Biochemist: How does this 68-residue minibinder sit on its target, a Verruc_Plancto-restricted protein from a Verrucomicrobiota bacterium?

Target: MPDEKFTTAVENIIARDQRYHPDSYDFVQSALIYTQEKIKQTRGKIGHVSGQELLEGIKEYALNEFASMATMVFAEWGITRCEDFAEIVFNMVEEGMLSKTDQDSKEDFRKGFDFYEAFTKPFLPPSKR

Starting design: DRDDRRDRRQLRIFFMFQEAFREVLKEIQKEIRKSGDGNSEKKRMARKEFRRAIRVFKREFKELLKEI

Folding the sequences together gives this model.
């Protein structure tokens, strides 16, 4: 059964910001959980996940879930660059779905990974990389 | 050159799969738009179809690369 609280929060976001498909919010939450679990394994406890750590987790989780199709899936969701993930994260913070520190900003996502380098280039033959 | 020919064939196969998957995404999205906001059951079915398509395409592409 879907979480009513999560669904309602996403509906509230969509009512004021229609740029991103509702499934993108579920994806980012799942990617955050994935990232937190990895960090727990390396640090021994869960702590705040930085924007750069989340971006790395998003990249890895997207490769696991979508492989070379990730760019097309994200495009269908309205996500074409890492700054779009920042917009989604901050919408979720505004709705109380996530928390942030004063040091977190959308600028953390400007220097994120390139979608072609992450999701297309690794699947091309060596001579075309 | 043999390596160049194999690489061109791999590239063709890759983009064929990308295009095929894009068409599947278009069909799934079209069905969601037709169902409207109030049909959460059809949205859930479309999400399952999407995930199944992802699994199928990942497996088929991997298997085809083994043959070249």
């Amino acid at each position: 059964m879907p979480d009513e609280k999560f669904t309602t929060a996403v509906e509230n976001i969509i009512a004021r910001d229609q740029r991103y498909h509702p499934d993108s919010y579920d994806f980012v939450q799942s990617a955050l959980i994935y990232t937190q679990e990895k960090i727990k394994q390396t640090r021994g406890k869960i702590g705040h996940v930085s924007g750069q750590e989340l971006l790395e987790g998003i990249k890895e989780y997207a490769l696991n879930e979508f492989a070379s199709m990730a760019t097309m899936v994200f495009a269908e969701w309205g996500i074409t660059r890492c700054e779009d993930f920042a917009e989604i994260v901050f919408n979720m913070v505004e709705e109380g779905m996530l928390s942030k520190t004063d040091q977190d900003s959308k600028e953390d996502f400007r220097k994120g990974f390139d979608f072609y380098e992450a999701f297309t280039k690794p699947f091309l033959p060596p001579s075309k990389r | 050159d043999r390596d160049d020919r194999r690489d061109r064939r791999q590239l063709r196969i890759f983009f064929m799969f990308q295009e095929a998957f894009r068409e599947v995404l278009k069909e799934i999205q079209k069905e969601i738009r037709k169902s409207g906001d109030g049909n959460s059951e059809k949205k859930r079915m479309a999400r399952k179809e999407f995930r199944r398509a992802i699994r199928v395409f990942k497996r088929e592409f991997k298997e085809l690369l083994k043959e070249i």

Structural biologist: All structures and outcomes here are computed, not measured. Two binder helices lay Phe21, Phe50, Ile54 and Phe57 over a hydrophobic patch formed by target Phe66, Met69, Met72 and Val73. The first helix also follows target Phe123 through Lys128. Each round changes the template, the best binder so far.

Biochemist: Do phenylalanine 14 to leucine, phenylalanine 50 to isoleucine and phenylalanine 57 to leucine improve affinity? The first ring touches target Ser68, Thr120, Phe123 and Leu124; the others cover the patch.

Structural biologist: No, predicted affinity is far poorer, with no reliable pose. Smaller side chains may leave gaps where the rings lay.

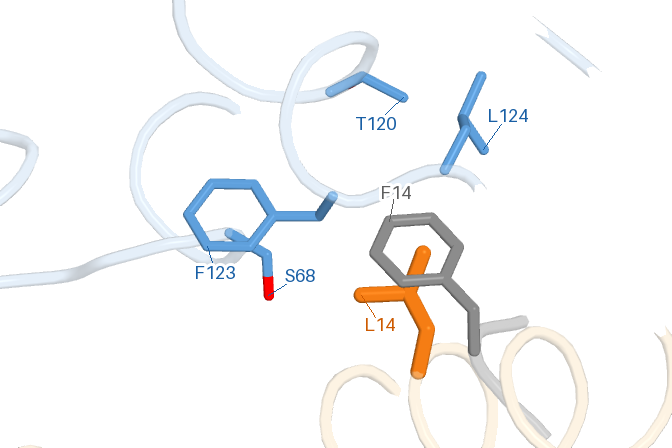
Phenylalanine 14 (gray) to leucine (orange), with target Ser68, Thr120, Phe123 and Leu124 (blue). Throughout, dashed lines are the polar contacts of just the one model drawn; only those that persist from model to model count as bonds in the text.

Biochemist: Are aspartate 7 to proline, glutamine 10 to glutamate and arginine 22 to lysine favourable? The first two touch target Pro125, the aspartate also hydrogen-bonds to Ser127, and the arginine meets Met72.

Structural biologist: Unfavourable, as modelled. The binder shifts, finding some new contacts, but its Phe21 leaves target Met72 and Val73. Proline touches Ser127 without the hydrogen bond, which may contribute.

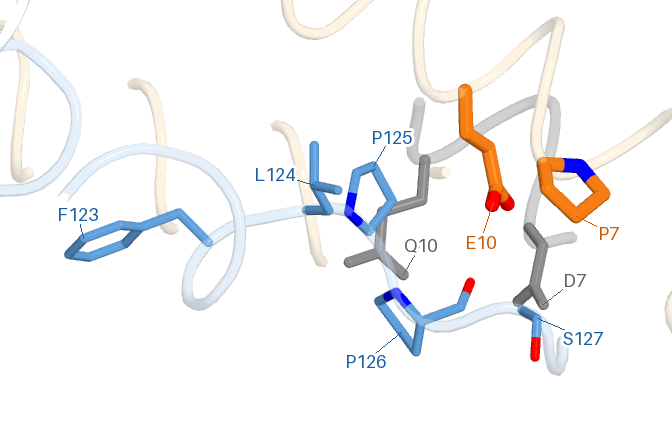
Glutamine 10 to glutamate and aspartate 7 to proline, beside target Pro125 and Ser127.

Biochemist: Up, down or flat after phenylalanine 21 to methionine, leucine 25 to tyrosine and phenylalanine 50 to tyrosine? All three rest on the patch.

Structural biologist: Predicted binding is far down, and placement is uncertain. Losing a ring while adding hydroxyls may suit that greasy surface poorly.

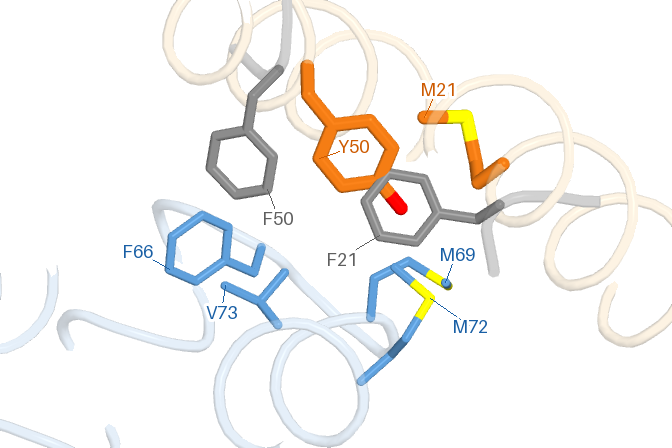
Phenylalanine 50 to tyrosine and phenylalanine 21 to methionine, with target Phe66, Met69, Met72 and Val73.

Biochemist: Categorise glutamine 10 to leucine, arginine 22 to tyrosine and lysine 58 to asparagine. The originals meet target Pro125, Met72 and the Asn64 backbone, respectively.

Structural biologist: Strongly affinity-reducing in the prediction, with no dependable pose. Asparagine may be too short for lysine's backbone hydrogen bond.

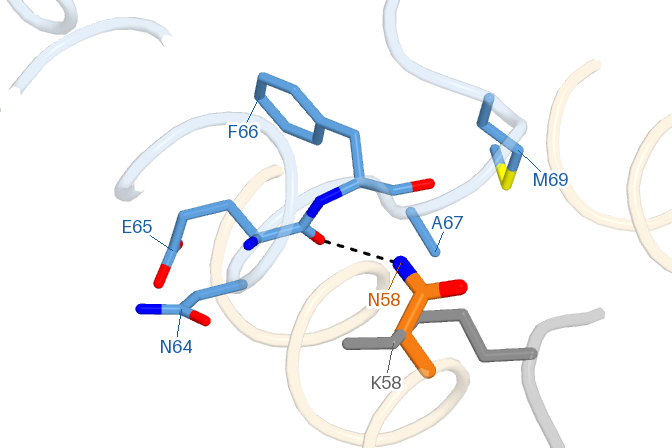
Lysine 58 to asparagine, near target Asn64, Ala67 and Met69.

Biochemist: Gain, loss or wash for lysine 58 to asparagine with glutamine 10 to isoleucine and glutamine 18 to aspartate? Binder Gln18 hydrogen-bonds to the target's Ser68 backbone and touches Met72.

Structural biologist: A large predicted loss, without a settled pose. Both backbone hydrogen bonds may be forfeited.

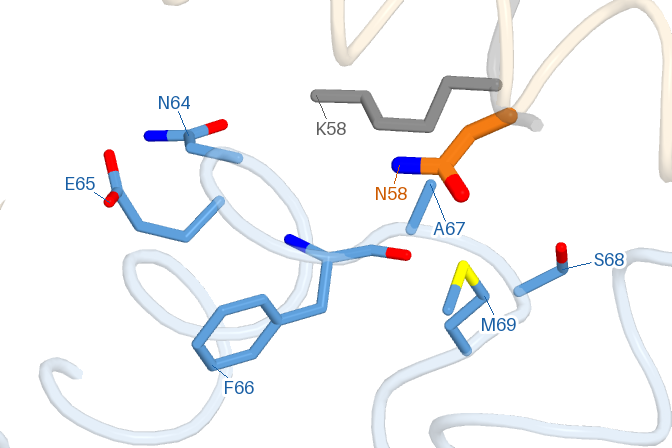
Lysine 58 to asparagine, beside target Asn64 through Met69.

Biochemist: Do leucine 11 to alanine, arginine 22 to glutamine and phenylalanine 57 to leucine give better affinity? Their target partners are Lys128, Met72 and Met69.

Structural biologist: No, computed affinity is much poorer, and no clear pose emerges. Shrinking all three probably thins the packing.

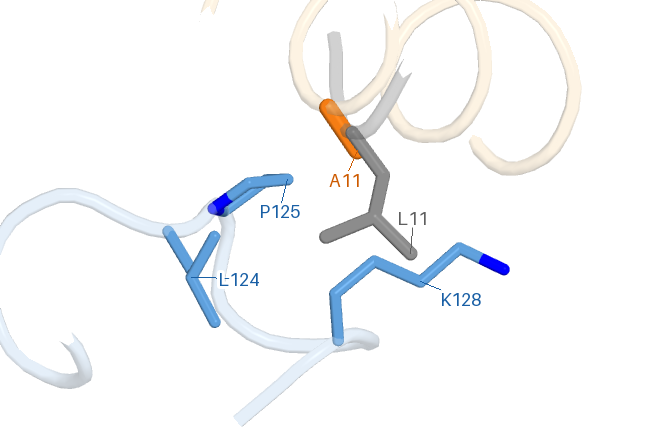
Leucine 11 to alanine, with target Leu124, Pro125 and Lys128.

Biochemist: Are phenylalanine 14 to tyrosine, phenylalanine 21 to leucine and valine 24 to alanine favourable? The first ring lies against target Phe123, the second spans Met69, Met72 and Val73, and the valine has no steady partner.

Structural biologist: Very unfavourable by prediction, with no trustworthy pose. Leucine may cover the patch less well, though no change is isolated.

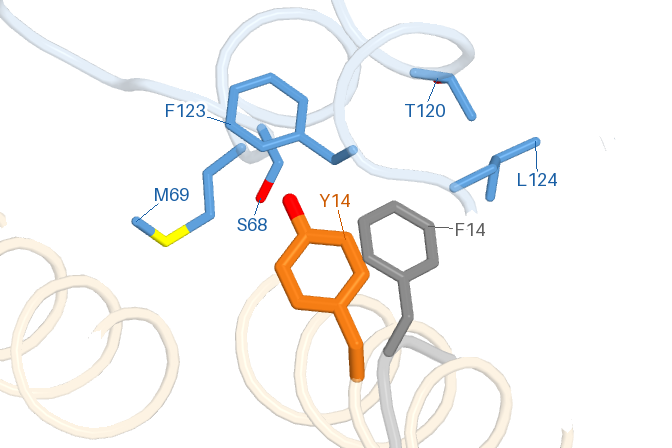
Phenylalanine 14 to tyrosine, overlaid on the template's pose, near target Ser68, Phe123 and Leu124.

Biochemist: Up, down or flat after glutamine 18 to leucine and glutamine 29 to arginine? These glutamines hydrogen-bond to target Ser68 and Glu76.

Structural biologist: Far down, as computed. The binder shifts, neither new residue holds a contact, and binder Gln10, Leu25 and Phe50 lose packing, although Phe17 reaches target Met69. Leucine's side chain cannot hydrogen-bond, which may unseat the helix.

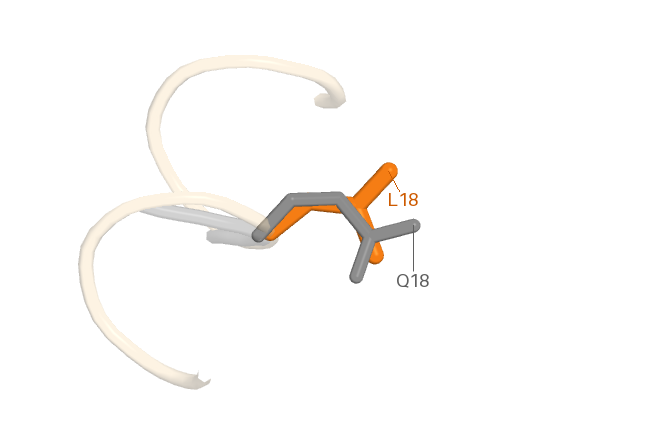
Glutamine 18 to leucine, with the old binder overlaid on the new pose.

Biochemist: Categorise phenylalanine 21 to valine, arginine 22 to histidine and phenylalanine 57 to isoleucine, all now touching target Met69 or Met72.

Structural biologist: Sharply affinity-reducing, as modelled, with placement unresolved. Valine and isoleucine offer less surface than rings, probably too little for those methionines.

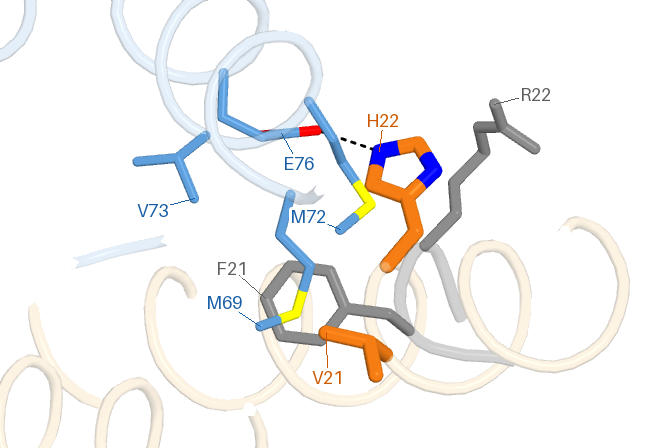
Phenylalanine 21 to valine and arginine 22 to histidine, with target Met69, Met72 and Val73.

Biochemist: Gain, loss or wash for aspartate 7 to glutamate, isoleucine 32 to leucine and alanine 46 to leucine? Only the aspartate has steady target partners, Pro125 and Ser127.

Structural biologist: A predicted wash, so the starting design remains the template. Glutamate keeps both contacts and binder Leu32 merely grazes target His21, so presumably little differs.

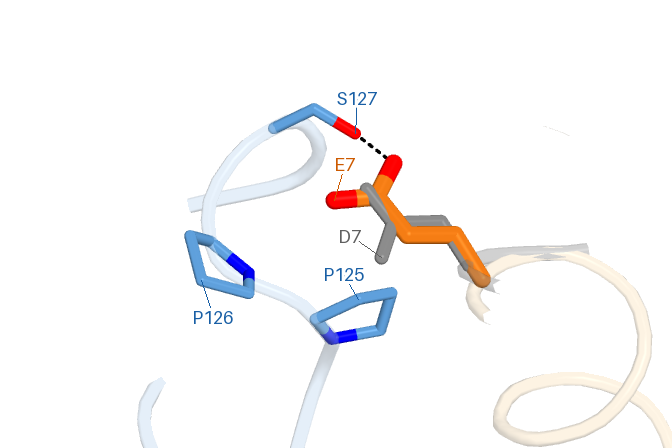
Aspartate 7 to glutamate, beside target Pro125, Pro126 and Ser127.

Biochemist: Do leucine 11 to proline, phenylalanine 14 to arginine and lysine 58 to proline improve affinity? Their target contacts include Lys128, Phe123 and Asn64, respectively.

Structural biologist: No, expected affinity is far poorer, with no credible pose. Prolines probably disrupt both helices, and arginine brings charge to a largely nonpolar site.

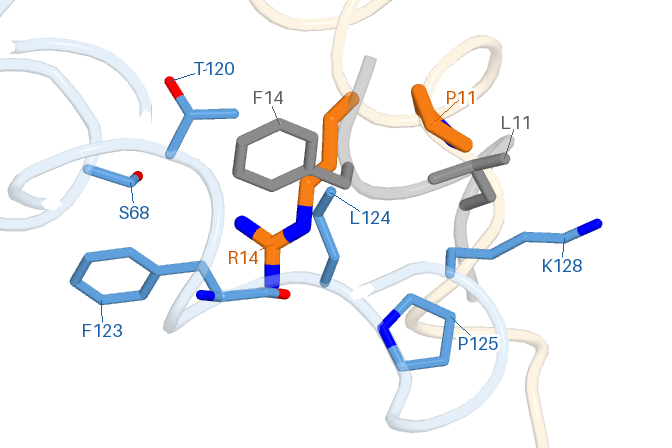
Phenylalanine 14 to arginine and leucine 11 to proline, overlaid on the template's pose, near target Phe123, Leu124 and Lys128.

Biochemist: Are aspartate 7 to glutamate, glutamine 10 to tryptophan and glutamine 18 to leucine favourable? The first two touch target Pro125; the third meets Ser68 and Met72.

Structural biologist: Strongly unfavourable in the prediction, and the pose is uncertain. Both rounds with binder Leu18 fare badly, suggesting that position needs a polar group.

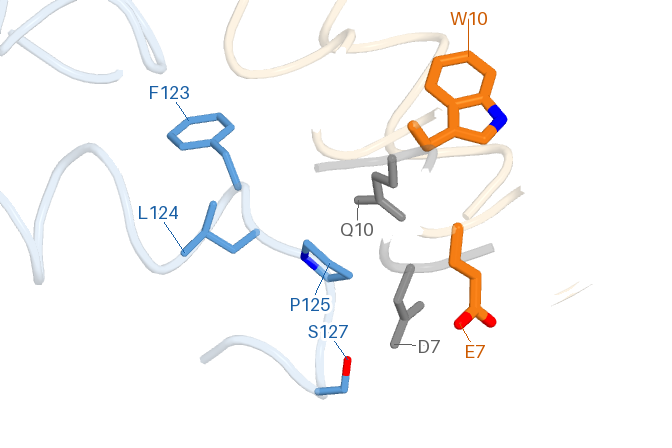
Aspartate 7 to glutamate and glutamine 10 to tryptophan, overlaid on the template's pose, near target Pro125 and Ser127.

Biochemist: Up, down or flat after glutamine 10 to tryptophan, phenylalanine 14 to tyrosine and glutamine 18 to asparagine? Their target contacts include Pro125, Phe123 and Ser68, respectively.

Structural biologist: Predicted binding is up, and this becomes the template. Tryptophan hydrogen-bonds to the target's Phe123 backbone and covers Leu124, Pro125 and Pro126. Tyrosine keeps Phe123 and Leu124, while asparagine keeps only Met72. Aromatic rings pack well against prolines, which may help, but Trp10 and Tyr14 each appear in a losing binder too, so context matters.

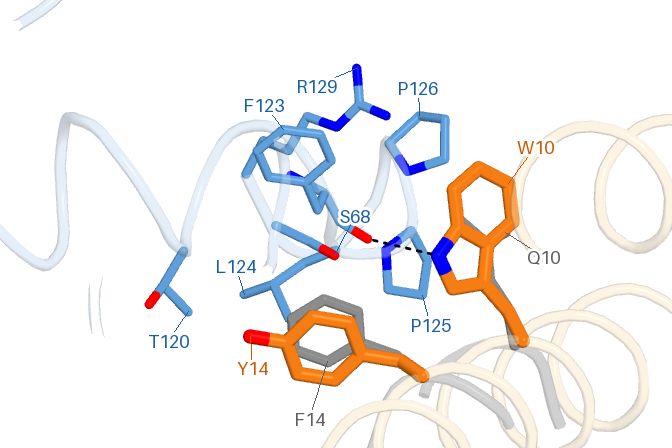
Phenylalanine 14 to tyrosine and glutamine 10 to tryptophan, with target Phe123 through Pro126.

Biochemist: Categorise phenylalanine 21 to methionine, arginine 22 to tryptophan and phenylalanine 57 to valine. All three lean on the target's methionines.

Structural biologist: Heavily affinity-reducing, as computed. In a shifted pose, tryptophan reaches target Met72, Val73 and Glu76, but methionine keeps only Met69 and valine loses contact. The added ring apparently cannot replace the two removed.

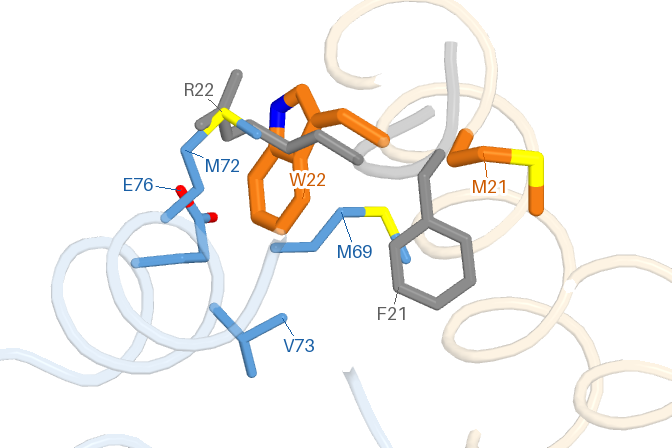
Arginine 22 to tryptophan and phenylalanine 21 to methionine, with the old binder overlaid on the new pose, near target Met69, Met72, Val73 and Glu76.

Biochemist: Gain, loss or wash for aspartate 7 to glutamate, glutamine 29 to arginine and arginine 51 to tyrosine? Here the aspartate meets target Pro125 and Ser127, the glutamine brushes His21 and Glu76, and Arg51 salt-bridges to target Glu65.

Structural biologist: A predicted gain, and all three carry forward. The new arginine salt-bridges to target Glu76, tyrosine hydrogen-bonds to Asp23, and glutamate adds a bond to the Ser127 backbone. These polar links may outweigh losing the old bridge and binder Phe50's contact with target Phe66.

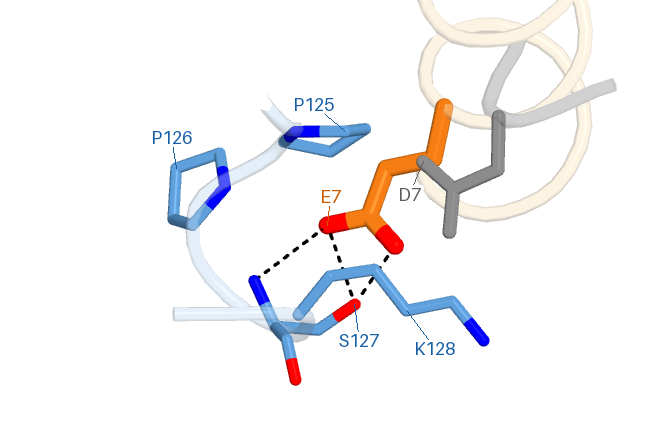
Aspartate 7 to glutamate, with target Pro125 through Lys128.

Biochemist: Do phenylalanine 17 to valine and glutamate 19 to arginine give better affinity? Neither steadily touches the target.

Structural biologist: Yes, better predicted affinity, so both join the template. Neither makes steady contact now, but binder Tyr14 packs against target Ser68 and binder Asn18 hydrogen-bonds to it. The effect seems indirect, and the contacts don't reveal its cause.

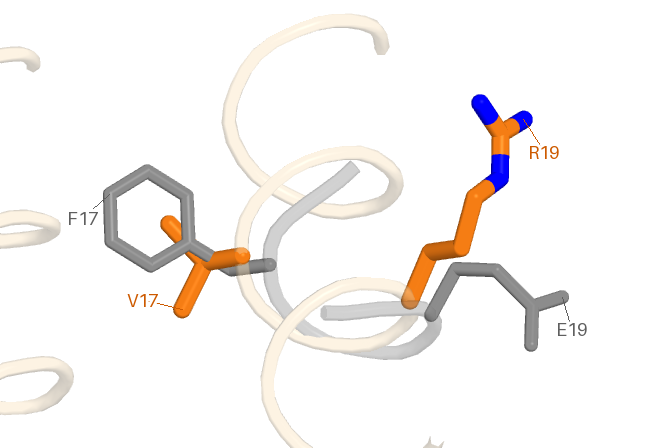
Phenylalanine 17 to valine and glutamate 19 to arginine on the binder.

Biochemist: Are glycine 36 to proline in the loop, with glutamate 41 to alanine and arginine 59 to lysine in the second helix, favourable? None has a steady target partner.

Structural biologist: Neutral by prediction, so the template stays. Binder Lys58 loses contact with target Phe66, but the new residues remain off the interface, probably why little changes.

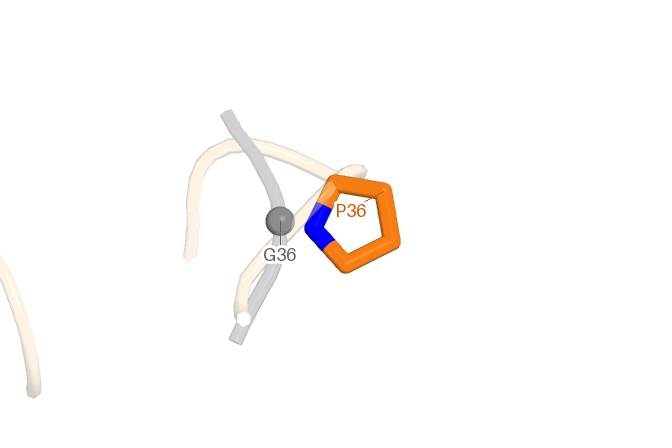
Glycine 36 to proline on the binder.

Biochemist: Which design is best overall?

Structural biologist: The one from round sixteen, predicted to bind far better than the start. It carries Glu7, Trp10, Tyr14, Val17, Asn18, Arg19, Arg29 and Tyr51.

Final design: DRDDRRERRWLRIYFMVNRAFREVLKEIRKEIRKSGDGNSEKKRMARKEFYRAIRVFKREFKELLKEI

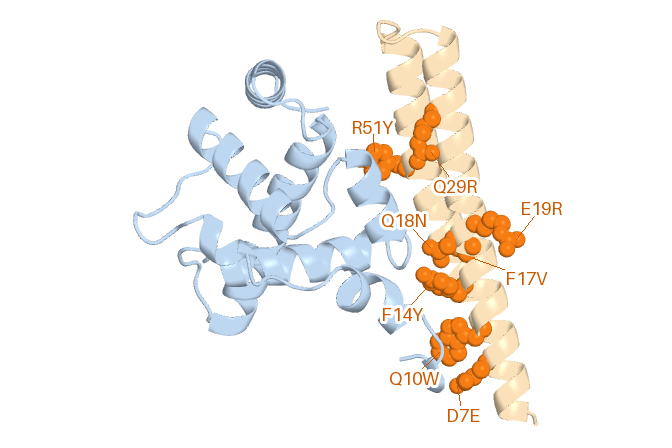
The final complex, with the target pale blue, the binder pale orange and changed side chains as orange spheres.

Biochemist: What does this target want from a binder?

Structural biologist: The predictions favour a hydrophobic centre, with binder Phe21, Phe50, Ile54 and Phe57 over the patch around target Met69 and Val73. Beside it, they favour aromatics at binder positions 10 and 14 against target Phe123 through Pro126, and a neutral amide at 18 for target Ser68.

Around the rim, they favour an acid at binder position 7 for target Ser127, Arg29 for target Glu76, Arg47 and Tyr51 for target Asp23, and a long Lys58 reaching the target backbone. They disfavour shrinking the central rings, putting prolines in the helices, shortening Lys58, and placing leucine or aspartate at 18. Because the changes come in groups, each preference remains an inference.